Side-chain swaps in a nanobody against the HP domain of actin-binding LIM protein 3

The target was the HP domain of human actin-binding LIM protein 3.

Target sequence: MREYKIYPYELLLVTTRGRNRLPKDVDRTRLERHLSQEEFYQVFGMTISEFDRLALWKRNELKKQARLF

Starting nanobody sequence: QWQLVESGGGLVQAGGSLRLSCTASGRIDSSASTGWYRQTAGNEREWVAYIITGGSLVYADSVKGRFTISRDNAKNTVYLQMNSLKPEDTAVYYCAAFSVRRVSPGTLEFSESWGQGTPVTVSS

All structures and outcomes here were computed predictions, and none was measured in an assay.

Trial 1 made the swap Y50R in the binder's CDR2, which was predicted to hinder binding. The tyrosine had rested against target P8, E10 and L11 and hydrogen-bonded to E10. With arginine, the model found no reliable placement for the binder. Arginine can pair with glutamate in principle, but here it may have been a poor substitute for a flat ring lying on proline and leucine.

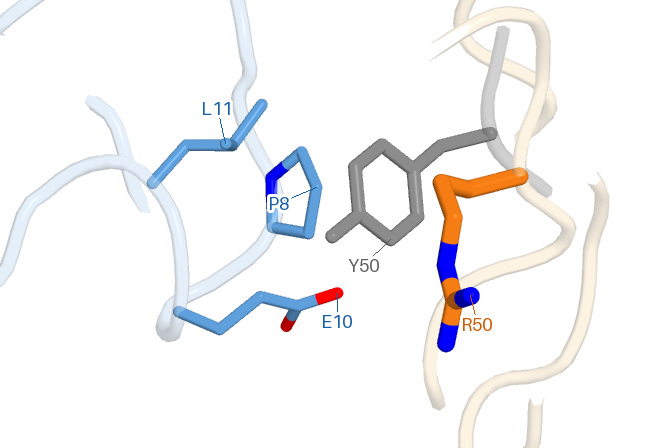
Y50R beside target P8, E10 and L11, with the old side chain gray, the new one orange and target residues blue. Here and below, any dashes link polar atoms that lie close in one sampled model; the discussion ignores those that don't recur across predictions.

Trial 2 combined I52L in CDR2 with G106R in CDR3, and predicted binding moved neither up nor down relative to the parent sequence, meaning the best design so far. Binder I52 had covered target I6, Y7 and P8, whereas leucine met P8 and E10 in a different pose. Binder G106 had grazed target Q65, and arginine sat near the similarly charged target K58. Neither swap was kept.

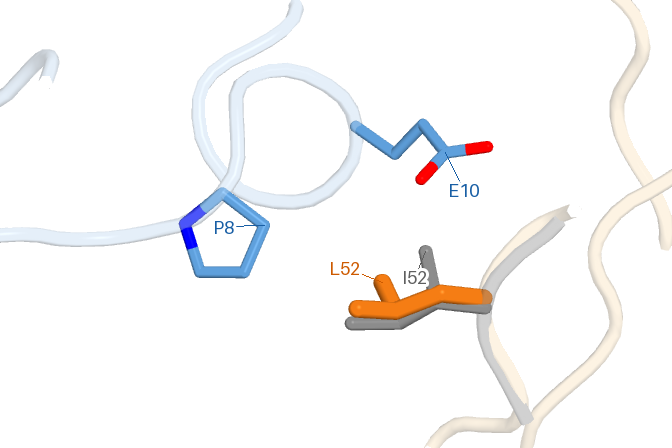
I52L with target P8 and E10, the old binder overlaid on the new pose.

Trial 3 made I52T alone, and the binder was expected to grip more loosely than the parent sequence. No dependable pose emerged. Threonine is branched like isoleucine but smaller and polar, which suggested that the patch formed by target I6, Y7 and P8 preferred a hydrocarbon partner.

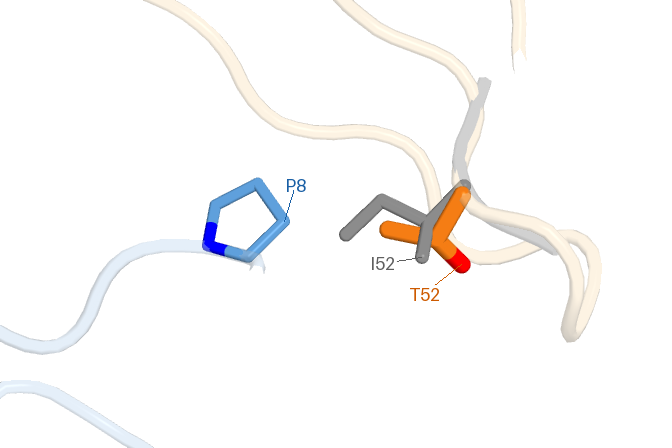
I52T with target P8, the old binder overlaid on the new pose.

Trial 4 paired I52P with F98H in CDR3, and the modelled variant probably bound worse. Proline retained only target P8, while histidine lay against target E10 as phenylalanine had. The binder shifted, gaining some contacts but losing others, including the hydrogen bond from its Y50 to target E10. Proline may have constrained CDR2 awkwardly, though neither swap was isolated.

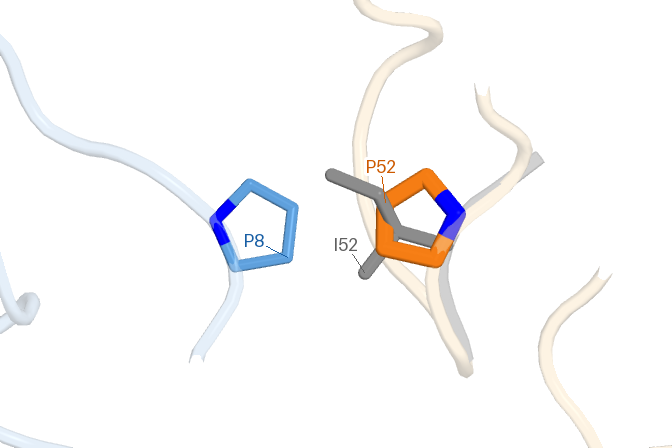
I52P with target P8, the old binder overlaid on the new pose.

Trial 5 introduced G54K in CDR2 and R102W in CDR3, which by prediction probably hindered binding. Binder position 54 only brushed target E38 either way. Binder R102 had made a backbone-to-backbone hydrogen bond with target Q42 and leaned on F44. Tryptophan instead lay against target Y9, Q42 and V43 in another pose, and that packing may not have repaid the lost bond.

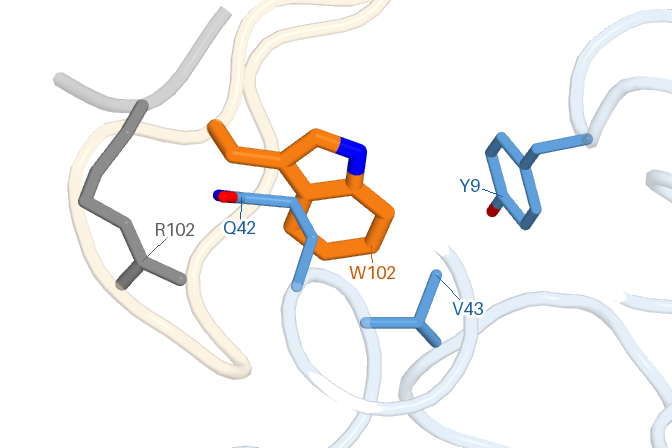
R102W with target Y9, Q42 and V43, the old binder overlaid on the new pose.

Trial 6 made Y50K and V58W in CDR2, and computed binding stayed about level. The binder docked differently, with lysine giving up the tyrosine's packing and hydrogen-bonding to the backbone of target E10. Binder V58 had touched target Y7, while tryptophan spread over Y7, P8 and L11. The new ring may have covered what the old one vacated. The parent sequence was retained.

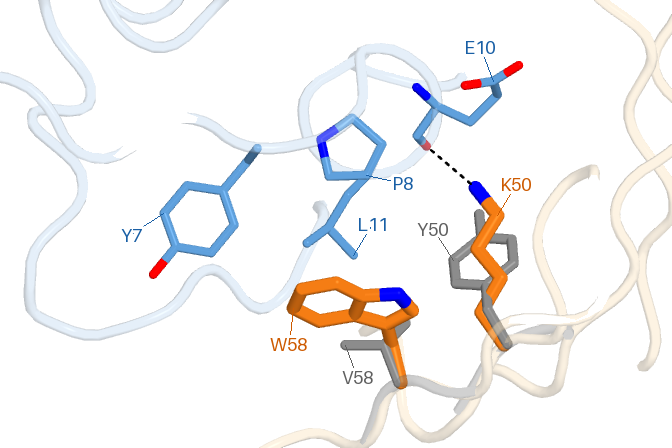
V58W and Y50K with target Y7, P8, E10 and L11, the old binder overlaid on the new pose.

Trial 7 made S56E in CDR2, and the binder was expected to hold about as tightly as the parent sequence. Serine had no consistent target contact, and glutamate landed near target E38. Like charges repel, but a flexible side chain screened by water may have paid little for that. The swap was dropped.

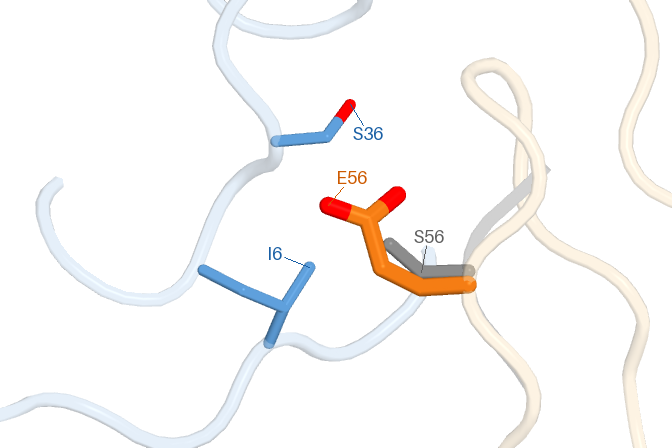
S56E with target I6 and S36.

Trial 8 joined S33I in CDR1 to Y50W, giving a variant predicted to bind about the same. Binder S33 had skimmed target P8, E10 and E39, and isoleucine settled against E10. Tryptophan lost the tyrosine's contacts and only grazed target N20. Because the pose was different, the tie did not show that tryptophan fitted the original site. Both swaps were set aside.

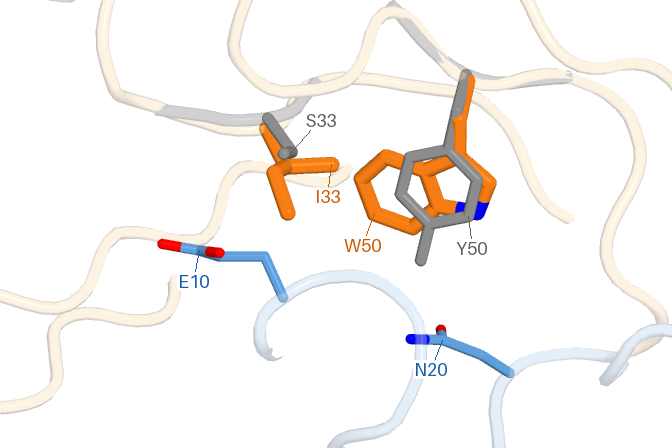
Y50W and S33I with target E10 and N20, the old binder overlaid on the new pose.

Trial 9 tested Y50H with R101E in CDR3, a pair predicted to be neutral for binding. Histidine kept only target L11 among the tyrosine's partners, and binder position 101 lost its light touch on target Q42. Again the pose changed when Y50 was replaced, suggesting that this tyrosine helped set the binder's orientation. The starting design remained the parent sequence.

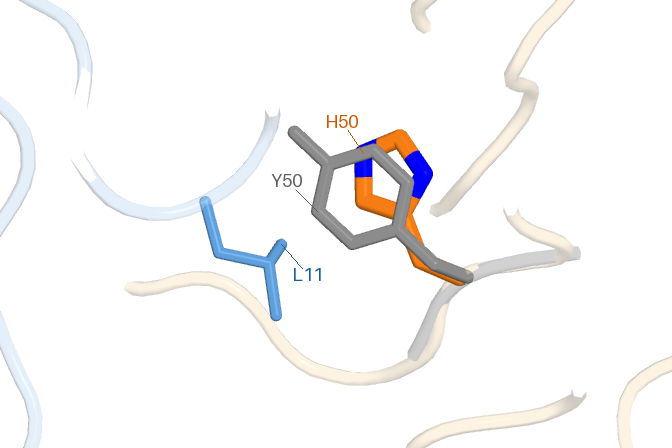
Y50H with target L11, the old binder overlaid on the new pose.

Trial 10 made T53V in CDR2, and predicted binding moved sharply upward. Both residues made a backbone hydrogen bond to target S36 and lay against E39, and binder V100 now reached target E39 too. Valine has nearly threonine's shape, with a methyl in place of the hydroxyl, so it may have avoided the cost of burying a polar group. The contacts alone hardly explained so large a gain. This variant became the parent sequence.

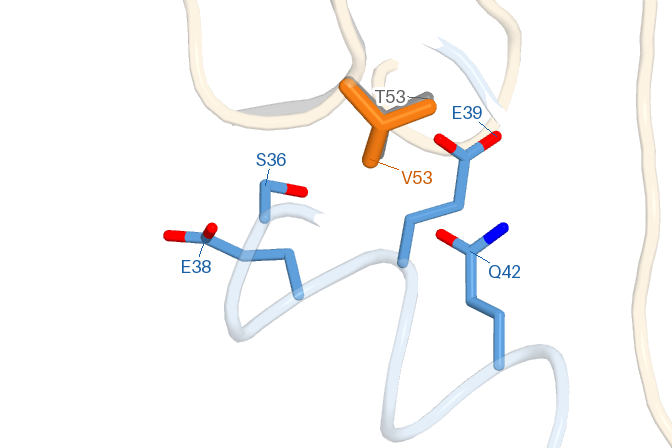
T53V with target S36, E38, E39 and Q42.

Trial 11 added I52T and G106R, and the binder was expected to grip far more loosely than the new parent sequence. Threonine held target P8 but lost I6 and Y7, while arginine found no lasting partner. As the pose shifted, hydrogen bonds from binder S31 to target Q42 and from binder Y50 to target E10 disappeared. The result agreed with I52T alone, although G106R could have contributed.

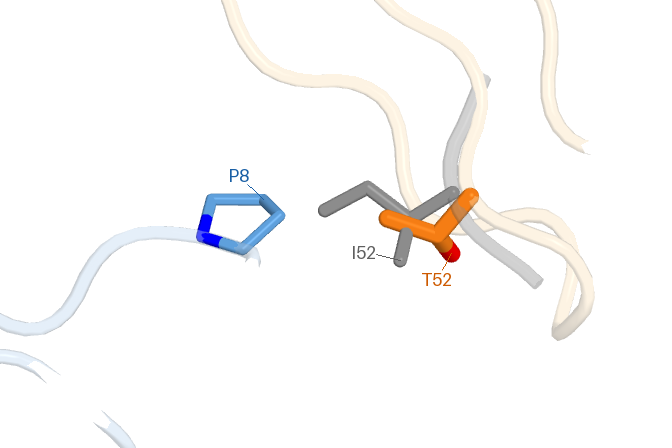
I52T with target P8, the old binder overlaid on the new pose.

Trial 12 combined S31L in CDR1 with I52L, and this variant was predicted to bind far worse. Binder L31 kept the backbone bond to target Q42 and added packing there, but binder L52 lost target Y7. Binder V53 also lost its bond to target S36, and CDR3 lost packing on target E39 and F44. New contacts, including a salt bridge from binder D61 to target K5, apparently did not compensate.

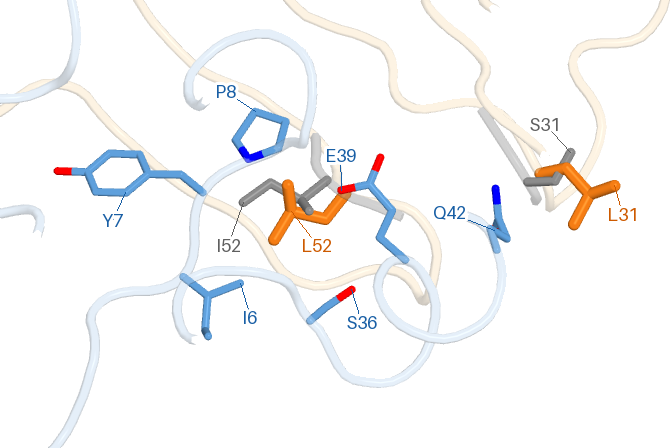
I52L and S31L with target I6, Y7, P8, S36, E39 and Q42.

Trial 13 made I52V together with F110Y in CDR3, and the pair was predicted to help binding. Valine stayed on target Y7 and P8 but let go of I6, and tyrosine lay against target Y9 and E10 just as phenylalanine had. Both swaps were conservative, keeping a nonpolar branch next to the backbone at 52 and a ring at 110. The contacts did not reveal which mattered, and both were carried forward.

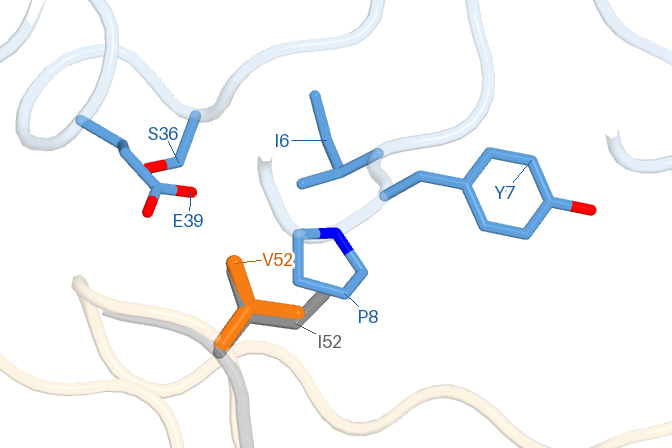
I52V with target I6, Y7, P8, S36 and E39.

Trial 14 introduced S99R and G106T in CDR3, and modelled binding edged slightly upward. Binder S99 had lacked a stable contact, whereas arginine just reached target E10. Threonine brushed target Q65 much as glycine had. A weak attraction between opposite charges was plausible, but the two effects could not be separated. Both swaps entered the parent sequence.

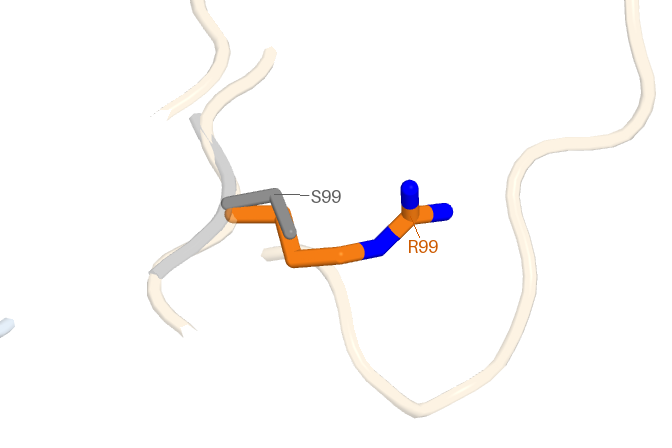
S99R, with no target residue near enough to be drawn.

Trial 15 made L108M in CDR3, and the expected grip was about as tight as that of the parent sequence. Leucine had touched target V43 and A66, and methionine kept only V43. Binder R101 gained packing on target Q42, and binder Y110 replaced S33 as a hydrogen-bond partner of target E10. Gains and losses may have cancelled, and leucine stayed.

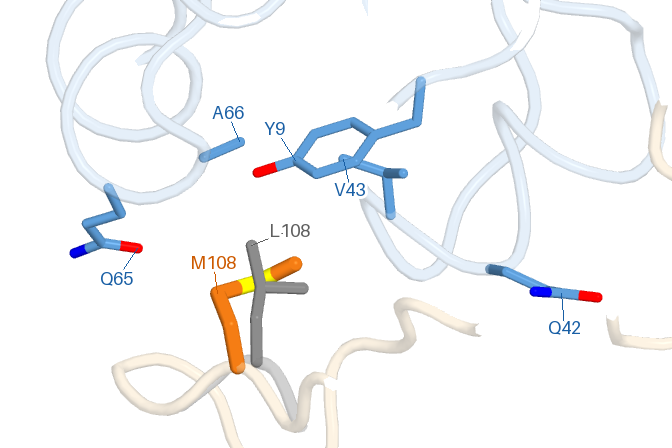
L108M with target Y9, Q42, V43, Q65 and A66.

Trial 16 paired V52I with Y110R, and the variant was computed to bind about the same. Isoleucine regained target I6. Arginine kept the tyrosine's contact with target Y9, reached L13 and formed a salt bridge with E10. However, binder S33 lost its hydrogen bond to that glutamate, and the negatively charged binder E112 lay close to it, perhaps offsetting the bridge. Neither swap was adopted.

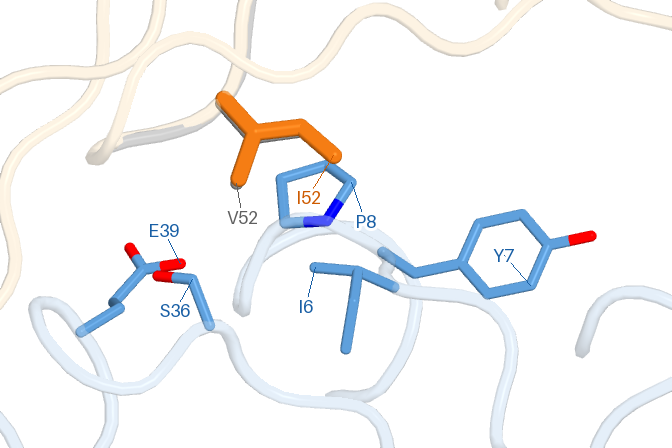
V52I with target I6, Y7, P8, S36 and E39.

Trial 17 made V58Y and R101L, which were predicted to hinder binding greatly. Binder position 58 moved from target Y7 to P8, and position 101 lost its faint contact with target Q42. The binder slid, gaining framework contacts with target R21 and R28 while its CDR1 lost hydrogen bonds to target Q42 and E10. Bulk at 58 was not a sufficient explanation, since tryptophan had been tolerated there alongside Y50K.

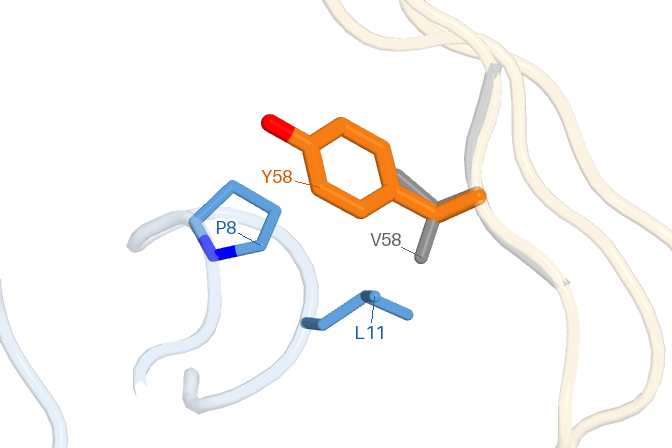
V58Y with target P8 and L11, the old binder overlaid on the new pose.

Trial 18 combined T34V in CDR1 with E112G in CDR3, and predicted binding moved slightly upward. Neither position held a consistent target contact before or after. Binder Y110 traded packing on target E10 for a hydrogen bond and reached target L13, while binder S33 lost its bond to E10. Removing a negative charge may have eased repulsion from that glutamate, or valine may have subtly reshaped the binder. Both swaps were kept.

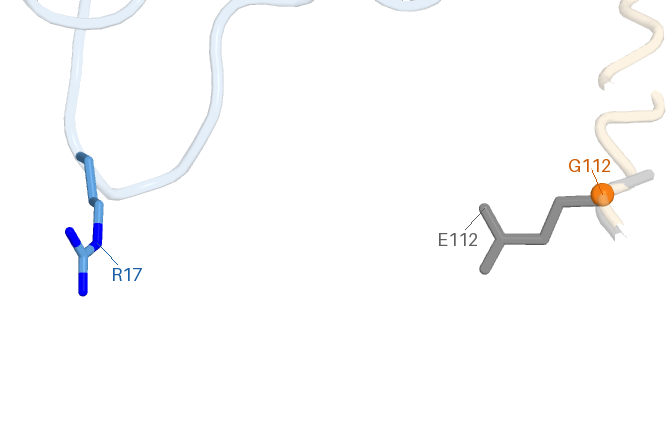
E112G with target R17.

The best design overall carried T34V, I52V, T53V, S99R, G106T, F110Y and E112G. It was predicted to bind far better than the start, with a confidently modelled interface.

Final nanobody sequence: QWQLVESGGGLVQAGGSLRLSCTASGRIDSSASVGWYRQTAGNEREWVAYIVVGGSLVYADSVKGRFTISRDNAKNTVYLQMNSLKPEDTAVYYCAAFRVRRVSPTTLEYSGSWGQGTPVTVSS

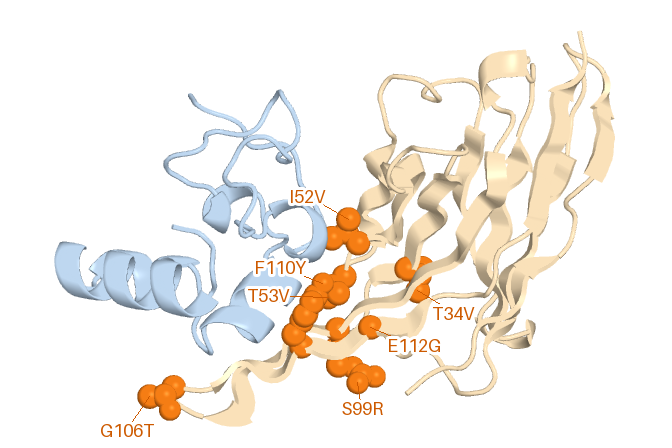
The whole final complex, with the target pale blue, the binder pale orange and side chains that differ from the start as orange spheres.

Taken together, the predictions favored a binder that covered target I6, Y7, P8 and L11 with aromatic and nonpolar side chains, supplied by framework W47 and by Y50, V52 and V58 in CDR2. Valine or isoleucine suited binder position 52. Valine at 53, beside target S36, E38 and E39, gave the only large gain traced to a single swap.

In CDR3, the favored design placed F98 on target E10, V100 and L108 around target V43, and Y110 across target Y9, E10 and L13. Arginine also served at 110 when paired with V52I. Backbone hydrogen bonds from binder S31, V100 and R102 held target Q42, and binder E44, which was never varied, formed a salt bridge with target R21.

The predictions argued against arginine at binder position 50 and threonine at 52, and no variant lacking Y50 kept the original pose. Proline or leucine at 52, tyrosine at 58 and tryptophan at 102 deserved caution, though each was tried only with a second swap. On the whole, the predictions favored modest changes that preserved the pose over larger side chains that came with a rearranged interface.